Mutants of a nanobody against a Microbacterium endonuclease domain-containing protein

Target sequence: MSVLDALIHASECVDDVDFVAAVDSALHLQLLTRRDLDRLFSAVRPAKRLLRRLVNGRAESGTETIVRLLAIRLGFRVEVQKYIDGVGRVDLLLDGWLVVECDSKAHHSSWDEQREDRRRDQELAKRGYASYRALAEDILFHLDRVEAALRGYLLVGRKQLAGV

Starting nanobody, numbered sequentially along the chain: QVQLVESGGGLVQAGGSLRLSCAASGFTYTIPTMGWYRQAPGKEREFVAAISLILLSTYYADSVKGRFTISRDNAKNTVYLQMNSLKPEDTAVYYCAVRTGFFISRSERDYYWGQGTQVTVSS

Co-folded model of the target and the binder:
């Protein structure tokens, strides 16, 4: 079964979020071309064709796509792979102030990697960003935890707008 | 009804290998994500590995990366964990995990766990 055929089947068998995440992952892994994308959305039922607007070829992992779509549903404005001067590219920037990093693997990393993550968080904080690192296992098996964290940050944003 | 049956656990000396399997039944077709967690005595359950057919990706905890390999038989809805270069720290009950999809409106019934299989690695 080709990747294209598998994705056409998935459009009927899995939830819309998983489907969009699968398409983004296939594009990132170069298993699906842009021309294949046209073929895919021509082959899905009309009700699914609007999902093409949610596909983002800049997403670097399926877990990133899952968190992006969750954030959109929660009402965040989302920028993908945003460059922040002095920090580099971040996975997601929500409402212009909340950086979310979507680890593609569990971080039981070396002490050096943990130190680098903390310095990156300091640089973000110095520039007025909050940061949240979402674990791949939570995204995959405990998405309710990721949602709860994002809802907490949504409350933070609402308090700021209400004129603290 | 959904059932997850793990097998392949046992006692092995450090440096040895084991292959765990988990057969998932009660599902109709595509299971988006299958994986493994483990729990050592007195510790919290921790993630080990996952494979997603829909995301075309595998995920590993850093502590097992390079030593463990997750794979799947699509026709059987069966997930495997090949565990090489085993260490005493790998001693735990290993649990199969299945996520059936449906992210945003999910209930806890969308996550299924097996009963576990004991892996003991002696030094």
């Amino acid at each position: 079964m080709s990747v294209l055929d598998a994705l056409i089947h998935a459009s009927e068998c899995v939830d819309d979020v998983d489907f969009v995440a699968a398409v983004d992952s296939a594009l990132h892994l170069q298993l699906l071309t842009r021309r294949d994308l046209d073929r895919l959305f021509s082959a899905v039922r009309p009700a699914k064709r609007l999902l093409r607007r949610l596909v983002n070829g800049r997403a670097e992992s399926g877990t990133e796509t899952i968190v992006r779509l969750l954030a959109i549903r929660l009402g965040f404005r989302v920028e993908v792979q945003k460059y922040i001067d002095g920090v580099g590219r971040v996975d997601l920037l929500l409402d212009g102030w909340l950086v979310v990093e979507c680890d593609s693997k569990a971080h039981h990393s070396s002490w050096d990697e943990q130190r680098e993550d903390r310095r990156r968080d300091q640089e973000l904080a110095k520039r007025g960003y909050a940061s949240y690192r979402a674990l791949a296992e939570d995204i995959l098996f405990h998405l309710d935890r990721v949602e709860a964290a994002l809802r907490g940050y949504l409350l933070v944003g609402r308090k700021q707008l209400a004129g603290v | 009804q959904v059932q997850l049956v793990e097998s392949g656990g046992g006692l092995v000396q450090a440096g040895g290998s084991l292959r765990l399997s988990c057969a998932a039944s009660g599902f109709t077709y595509t299971i988006p994500t299958m994986g493994w967690y483990r729990q050592a005595p007195g510790k919290e359950r921790e993630f080990v590995a996952a494979i997603s057919l829909i995301l075309l990706s595998t995920y590993y905890a850093d502590s097992v990366k390079g030593r463990f390999t997750i794979s799947r038989d699509n026709a059987k809805n069966t997930v495997y964990l090949q565990m090489n270069s085993l260490k005493p720290e790998d001693t735990a009950v290993y649990y199969c995990a299945v996520r059936t999809g449906f992210f945003i409106s999910r209930s806890e019934r969308d996550y299924y766990w097996g009963q576990g299989t004991q892996v003991t690695v002696s030094s």

All structures and changes in binding described here come from computation, not measurement.

Mutant 1. What does Thr33Tyr do in the binder's CDR1, where the threonine rests against target Phe141?

Prediction: The replacement is very harmful, and the starting design remains the template, the best design so far. No reliable bound arrangement emerges, probably because tyrosine is too large for the space beside Phe141.

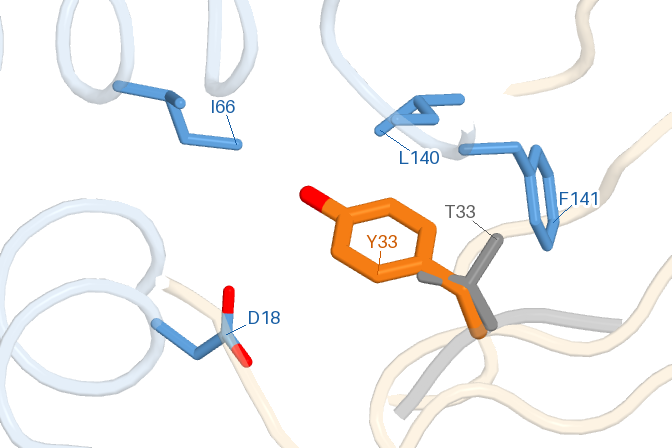
Thr33Tyr, with the old side chain gray, the new one orange, and target Asp18, Ile66, Leu140 and Phe141 blue. Only one of the repeated predictions is pictured each time, with dashes for its possible hydrogen bonds; the description keeps to bonds found in a majority of the models.

Mutant 2. Binder Gly35 grazes target Phe141, and binder Ser105 grazes target Arg73. How do Gly35Arg and Ser105Ala fare together?

Prediction: The mutant ranks far worse and cannot be placed on the target with confidence. Arginine may occupy the room that Phe141 needs, although this pair does not separate the two effects.

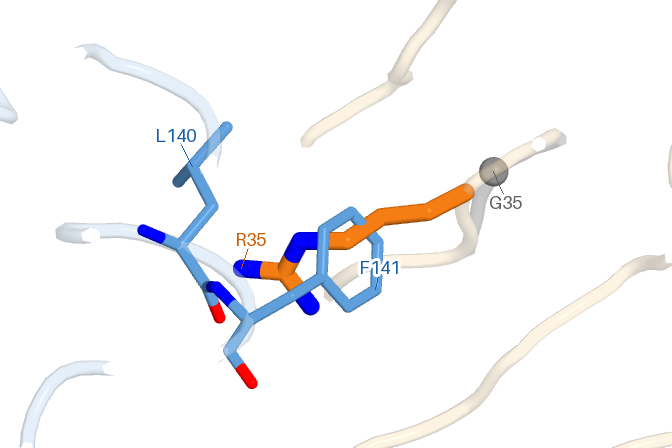
Gly35Arg, laid onto the template's pose, with target Leu140 and Phe141.

Mutant 3. What if Ile54Val shortens a CDR2 side chain that lies against target Asp18 and Ala22?

Prediction: The modelled interface improves, and this mutant becomes the template. Val54 touches target Val14 and Asp18, binder Pro32 also reaches Val14, and binder Asp62 gains a hydrogen bond to target Ser109. The smaller side chain may let the loops settle more comfortably.

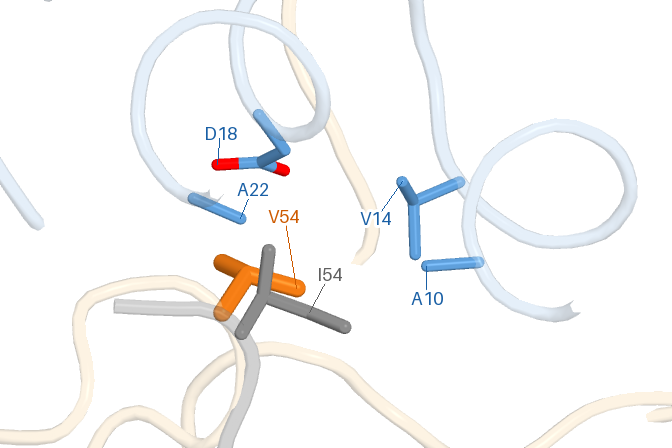
Ile54Val with target Ala10, Val14, Asp18 and Ala22.

Mutant 4. Binder Thr33 and Tyr111 both contact target Phe141, and the tyrosine also hydrogen-bonds to the backbone of target Leu143. What comes of Thr33Val with Tyr111Leu?

Prediction: This is a far better predicted binder and the new template. Both new residues touch Phe141, and Val33 adds target Leu140. Binder Thr30 meets target Val14, while binder Pro32 moves from Val14 to target Asp18. Shedding hydroxyl groups plausibly suits this hydrophobic patch, but neither replacement can be credited alone.

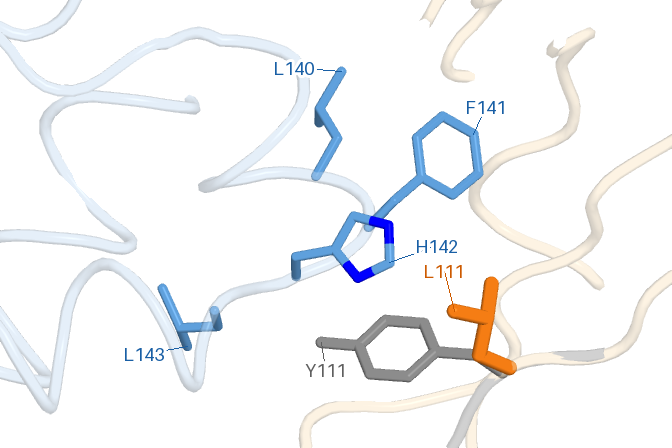
Tyr111Leu with target Leu140, Phe141, His142 and Leu143.

Mutant 5. Does Ser105Ala matter by itself, at a CDR3 position with no lasting target contact?

Prediction: It is harmless but brings no gain, so the template stays. Alanine makes no steady contact either. This points to Gly35Arg as the likely problem in mutant 2.

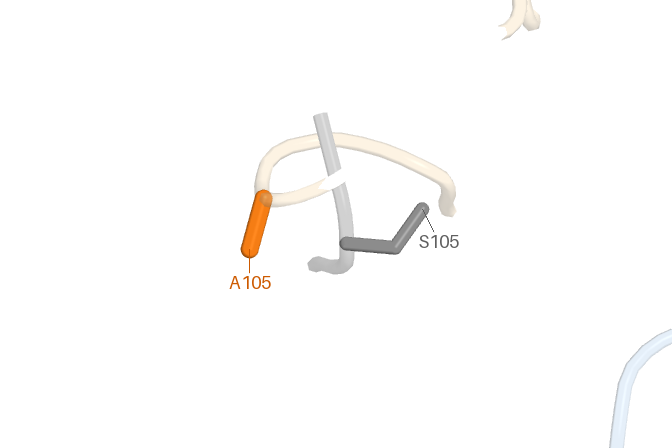
Ser105Ala, with no target residue near enough to draw.

Mutant 6. Binder Ala50 sits against target Phe141, while binder Ile104 has no consistent partner. What is the effect of Ala50Lys plus Ile104Val?

Prediction: The effect is strongly negative, with no dependable model of the complex. The likelier cause is lysine, which puts a long, charged chain where a methyl group meets the target's ring.

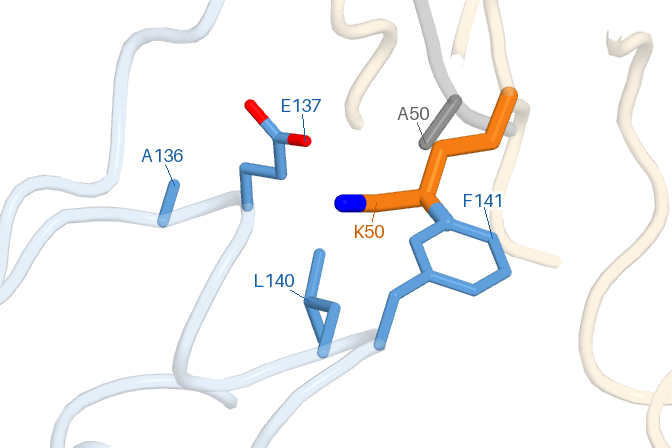
Ala50Lys with target Ala136, Glu137, Leu140 and Phe141.

Mutant 7. What happens when Ala97Gly removes a CDR3 methyl group that touches target Phe141?

Prediction: The mutant ranks worse. Gly97 hardly reaches the ring, so the replacement probably leaves a small gap, and it may also loosen the backbone.

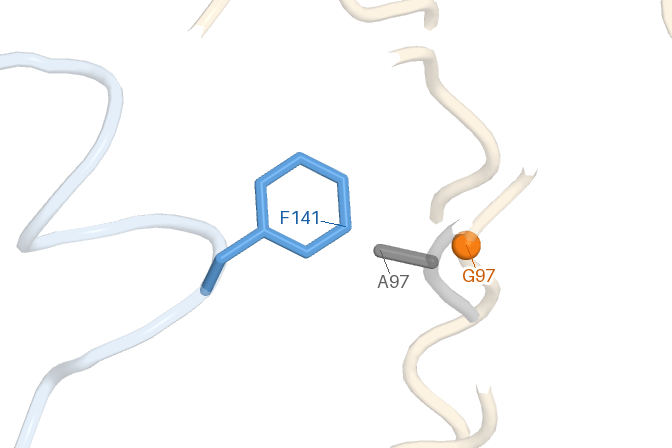
Ala97Gly with target Phe141.

Mutant 8. Binder Pro32 touches target Asp18, and binder Arg99 forms a salt bridge with it, hydrogen-bonds to the target's Leu140 backbone and leans on Phe141. Binder Phe103 skims target Leu143, while binder Ser107 has no steady partner. How does the combination Pro32Val, Arg99Lys, Phe103Arg and Ser107Gly perform?

Prediction: The set is helpful and becomes the template. Arg103 forms a salt bridge with target Asp15, Lys99 keeps only Phe141, Val32 grazes Asp18, and Gly107 stays free. Binder Thr30 and Leu55 gain hydrogen bonds to target Cys13 and Ser25, respectively. These gains may outweigh the lost polar contacts, though no single replacement is isolated.

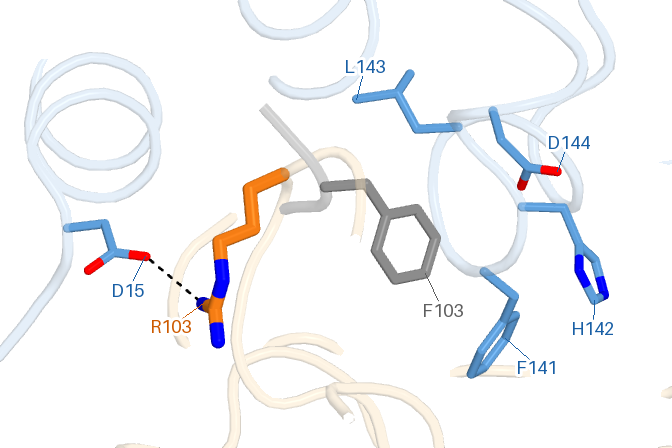
Phe103Arg with target Asp15, Phe141, His142, Leu143 and Asp144.

Mutant 9. Leu55 in CDR2 nestles among target Ala21, Gly62 and Ile66, its backbone hydrogen-bonded to Ser25. What does Leu55Asn do?

Prediction: The modelled interface deteriorates sharply. Asn55 touches only Ser25, and binder Leu56 loses target Leu29. A polar amide seems poorly matched to this nonpolar surface.

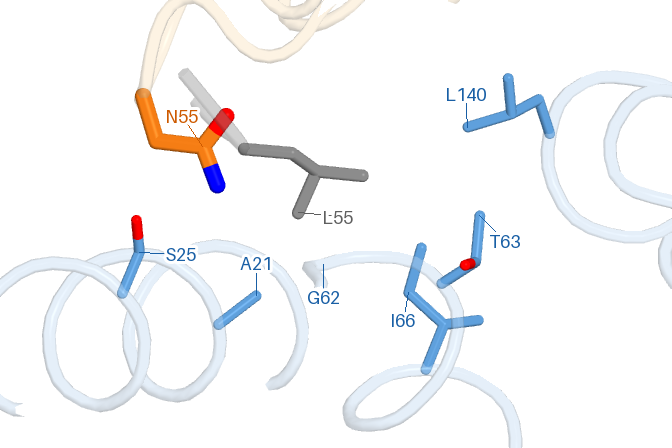
Leu55Asn with target Ala21, Ser25, Gly62 and Ile66.

Mutant 10. Binder Val54 contacts target Asp18 and Ala22, Lys99 contacts target Phe141, Arg103 pairs with target Asp15, and Ile104 brushes target Arg73, Leu143 and Glu147. What follows from Val54Ile, Lys99Arg, Arg103Leu and Ile104Thr?

Prediction: The effect is about neutral, and the template is kept. Ile54 holds the same partners, Arg99 adds a hydrogen bond to the target's Leu140 backbone, and Leu103 and Thr104 make no stable contact. The Asp15 salt bridge appears dispensable, or else its loss is offset.

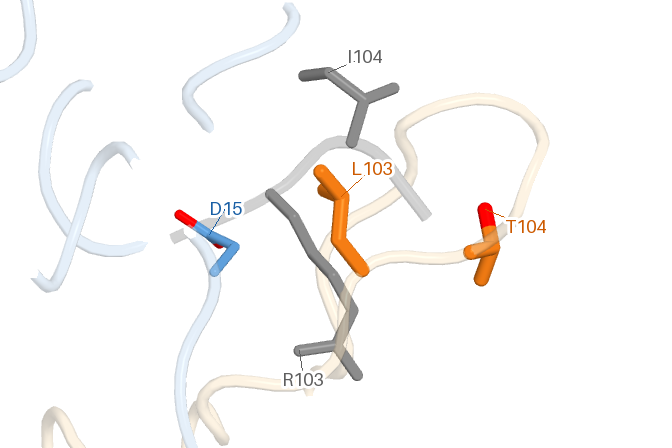
Arg103Leu and Ile104Thr with target Asp15, the old binder laid onto the new pose.

Mutant 11. Binder Val33 touches target Phe141, and Leu111 grazes target Phe141 and His142. In CDR2, Val54 meets target Asp18 and Ala22, and Leu55 meets target Ala21, Ser25, Gly62 and Ile66. What if all four grow, through Val33Ile, Val54Leu, Leu55Phe and Leu111Arg?

Prediction: The result is a much poorer predicted binder. Ile33, Leu54 and Phe55 add target Leu140, Val14 and Ala22, respectively, and Arg111 hydrogen-bonds to the Phe141 backbone. However, the binder shifts, its Phe47 leaves Phe141, and the hydrogen bonds to target Cys13 and Ser25 vanish. The combined bulk may unseat it.

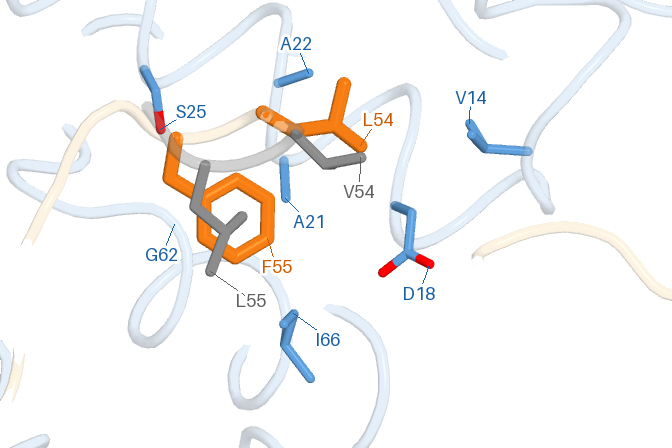
Leu55Phe and Val54Leu with target Val14, Asp18, Ala21, Ala22, Gly62 and Ile66.

Mutant 12. How does Leu55Phe fare alone, replacing the leucine against target Ala21, Gly62 and Ile66?

Prediction: It is harmful, though less so than the previous set. Phe55 keeps those partners but loses the backbone hydrogen bond to target Ser25, and binder Leu56 parts from target Leu29. Shape apparently matters here as well as hydrophobicity.

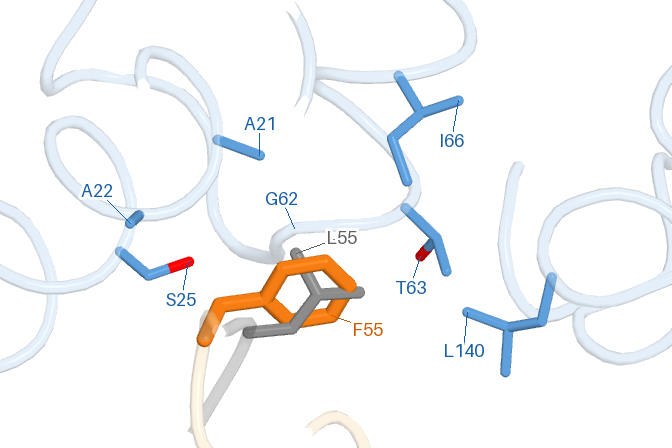
Leu55Phe with target Ala21, Ser25, Gly62 and Ile66.

Mutant 13. What does Gly35Thr do at a binder position that only just reaches target Phe141?

Prediction: The effect is strongly negative, and no convincing complex is found. As with arginine here, the added side chain probably takes up space that the target's ring needs.

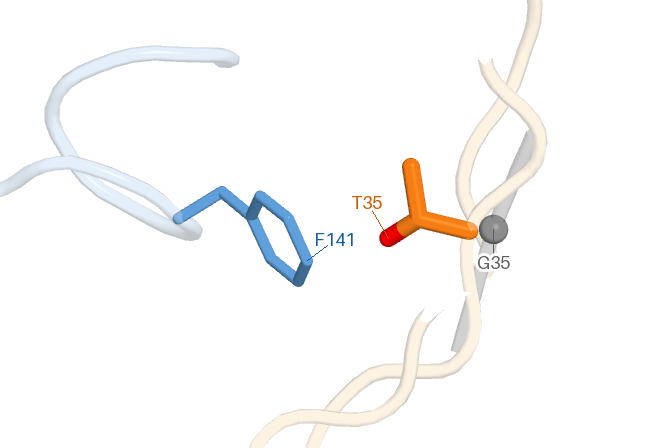
Gly35Thr with target Phe141.

Mutant 14. And what about Gly101Asn, at a CDR3 glycine in faint contact with target Asp18?

Prediction: The mutant ranks about level with the template and is not adopted. Asn101 merely brushes target Asp15 and Asp18, suggesting room for a side chain but little for this one to grip.

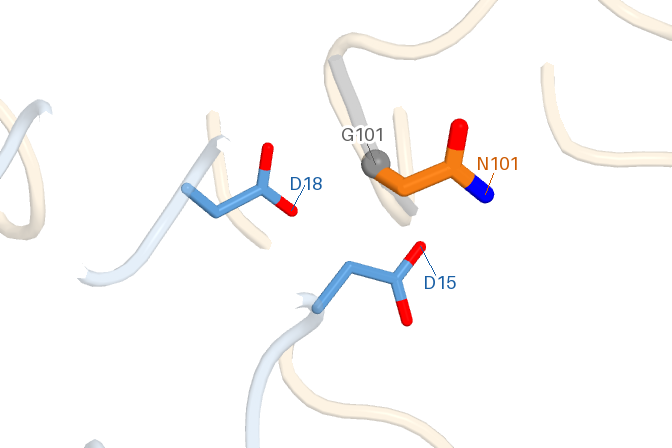
Gly101Asn with target Asp15 and Asp18.

Mutant 15. Binder Tyr59 covers target Thr63, Ala136 and Leu140, and binder Lys99 lies along target Phe141. How do Tyr59Lys and Lys99Asn change things?

Prediction: The pair is very harmful. Lys59 gains a salt bridge with target Asp103 but loses Thr63, while Asn99 keeps Phe141 and hydrogen-bonds to the Leu140 backbone. Binder Leu55 loses its bond to target Ser25. New polar contacts may not make up for the aromatic ring, although either replacement could be responsible.

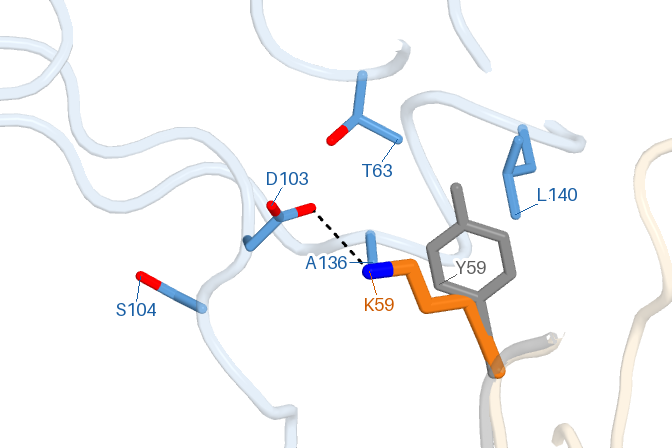
Tyr59Lys with target Thr63, Asp103, Ser104, Ala136 and Leu140.

Mutant 16. Neither Leu53 in CDR2 nor Arg106 in CDR3 steadily touches the target. What results from Leu53Ser with Arg106Gly?

Prediction: The modelled interface deteriorates greatly. Ser53 stays free and Gly106 grazes target Asp144, but the binder shifts, drawing its Leu55 off target Ala21 and Gly62. Direct contacts at the replaced positions do not explain this; altered loop shape might.

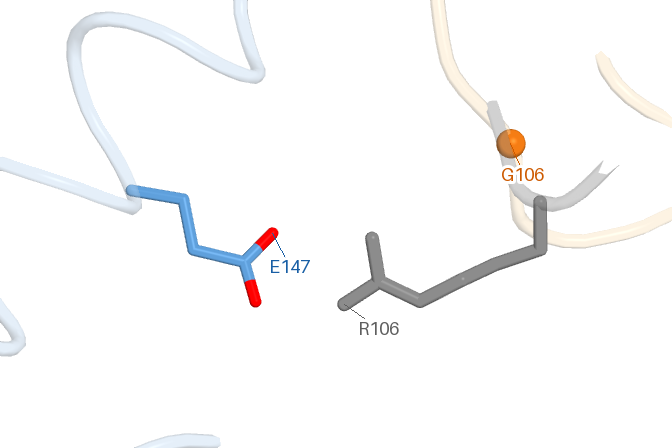
Arg106Gly with target Glu147.

Mutant 17. What if Ala97Trp puts a large aromatic group where the binder's alanine meets target Phe141?

Prediction: The mutant ranks far worse, with no trustworthy placement on the target. Tryptophan probably overfills a space that glycine underfills and alanine fits.

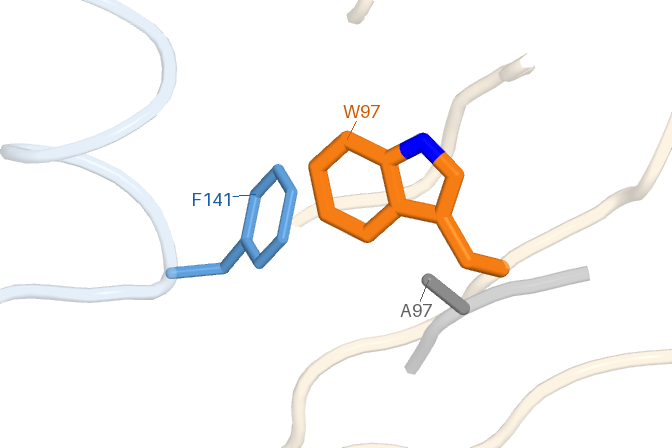
Ala97Trp with target Phe141.

Mutant 18. Binder Leu55 engages target Ala21, Ser25, Gly62 and Ile66, and binder Tyr59 engages target Thr63, Ala136 and Leu140. How do Leu55Val and Tyr59Leu compare?

Prediction: They give a much poorer predicted binder. Val55 touches only Gly62 and Thr63, and Leu59 only target Ala136 and Glu137. Though hydrophobic, the smaller side chains probably cannot span the same surfaces; their separate shares are unknown.

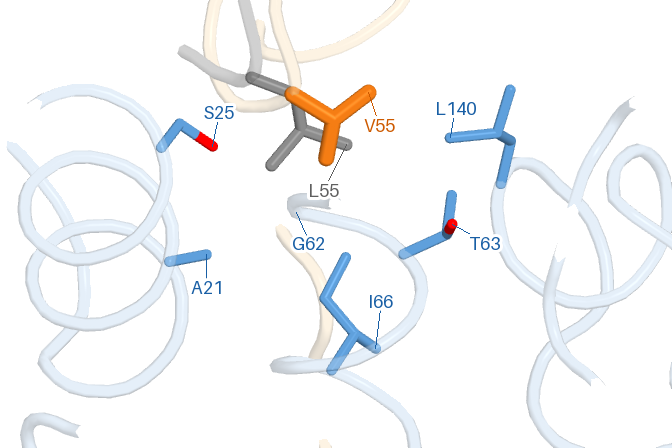
Leu55Val with target Ala21, Ser25, Gly62, Thr63 and Ile66.

The best design overall is mutant 8, which carries Pro32Val, Thr33Val, Ile54Val, Arg99Lys, Phe103Arg, Ser107Gly and Tyr111Leu. It is a far better predicted binder than the start, and its interface is modelled with confidence.

Final sequence: QVQLVESGGGLVQAGGSLRLSCAASGFTYTIVVMGWYRQAPGKEREFVAAISLVLLSTYYADSVKGRFTISRDNAKNTVYLQMNSLKPEDTAVYYCAVKTGFRISRGERDLYWGQGTQVTVSS

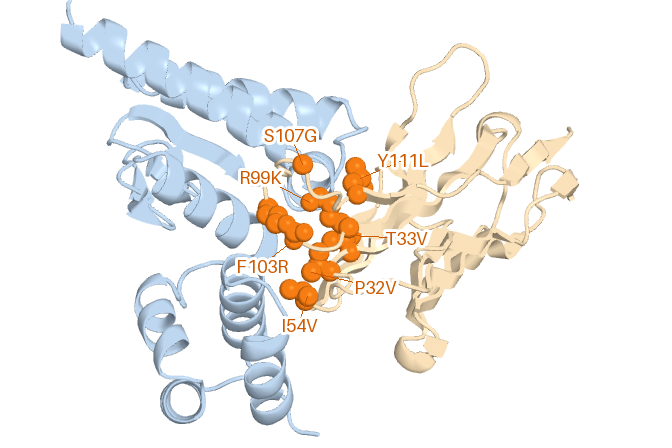
The final complex, target pale blue and binder pale orange, with side chains that differ from the start as orange spheres.

What does this target want from a binder? Above all, the predictions favor a snug, largely nonpolar pocket for target Phe141, lined by binder Val33, Tyr37, Phe47, Ala50, Ala97 and the long chain of Lys99, with Gly35 leaving room. They also favor Val54 against target Asp18 and Ala22, Leu55 against target Ala21, Gly62 and Ile66, and probably an aromatic Tyr59 over target Thr63, Ala136 and Leu140. Polar contacts complete the modelled site: binder Thr30 with target Cys13, binder Asp62 with target His108 and Ser109, and binder Arg103 with target Asp15, though this last may be optional.

The predictions disfavor a large ring at binder position 33 or 97, glycine at 97, a side chain at 35, and a polar or aromatic substitute for Leu55. On the less certain evidence of combined replacements, they also discourage lysine at 50, shrinking Leu55 and Tyr59, and trimming Leu53 and Arg106 together. Extra salt bridges or added bulk seem to count for less than a close fit.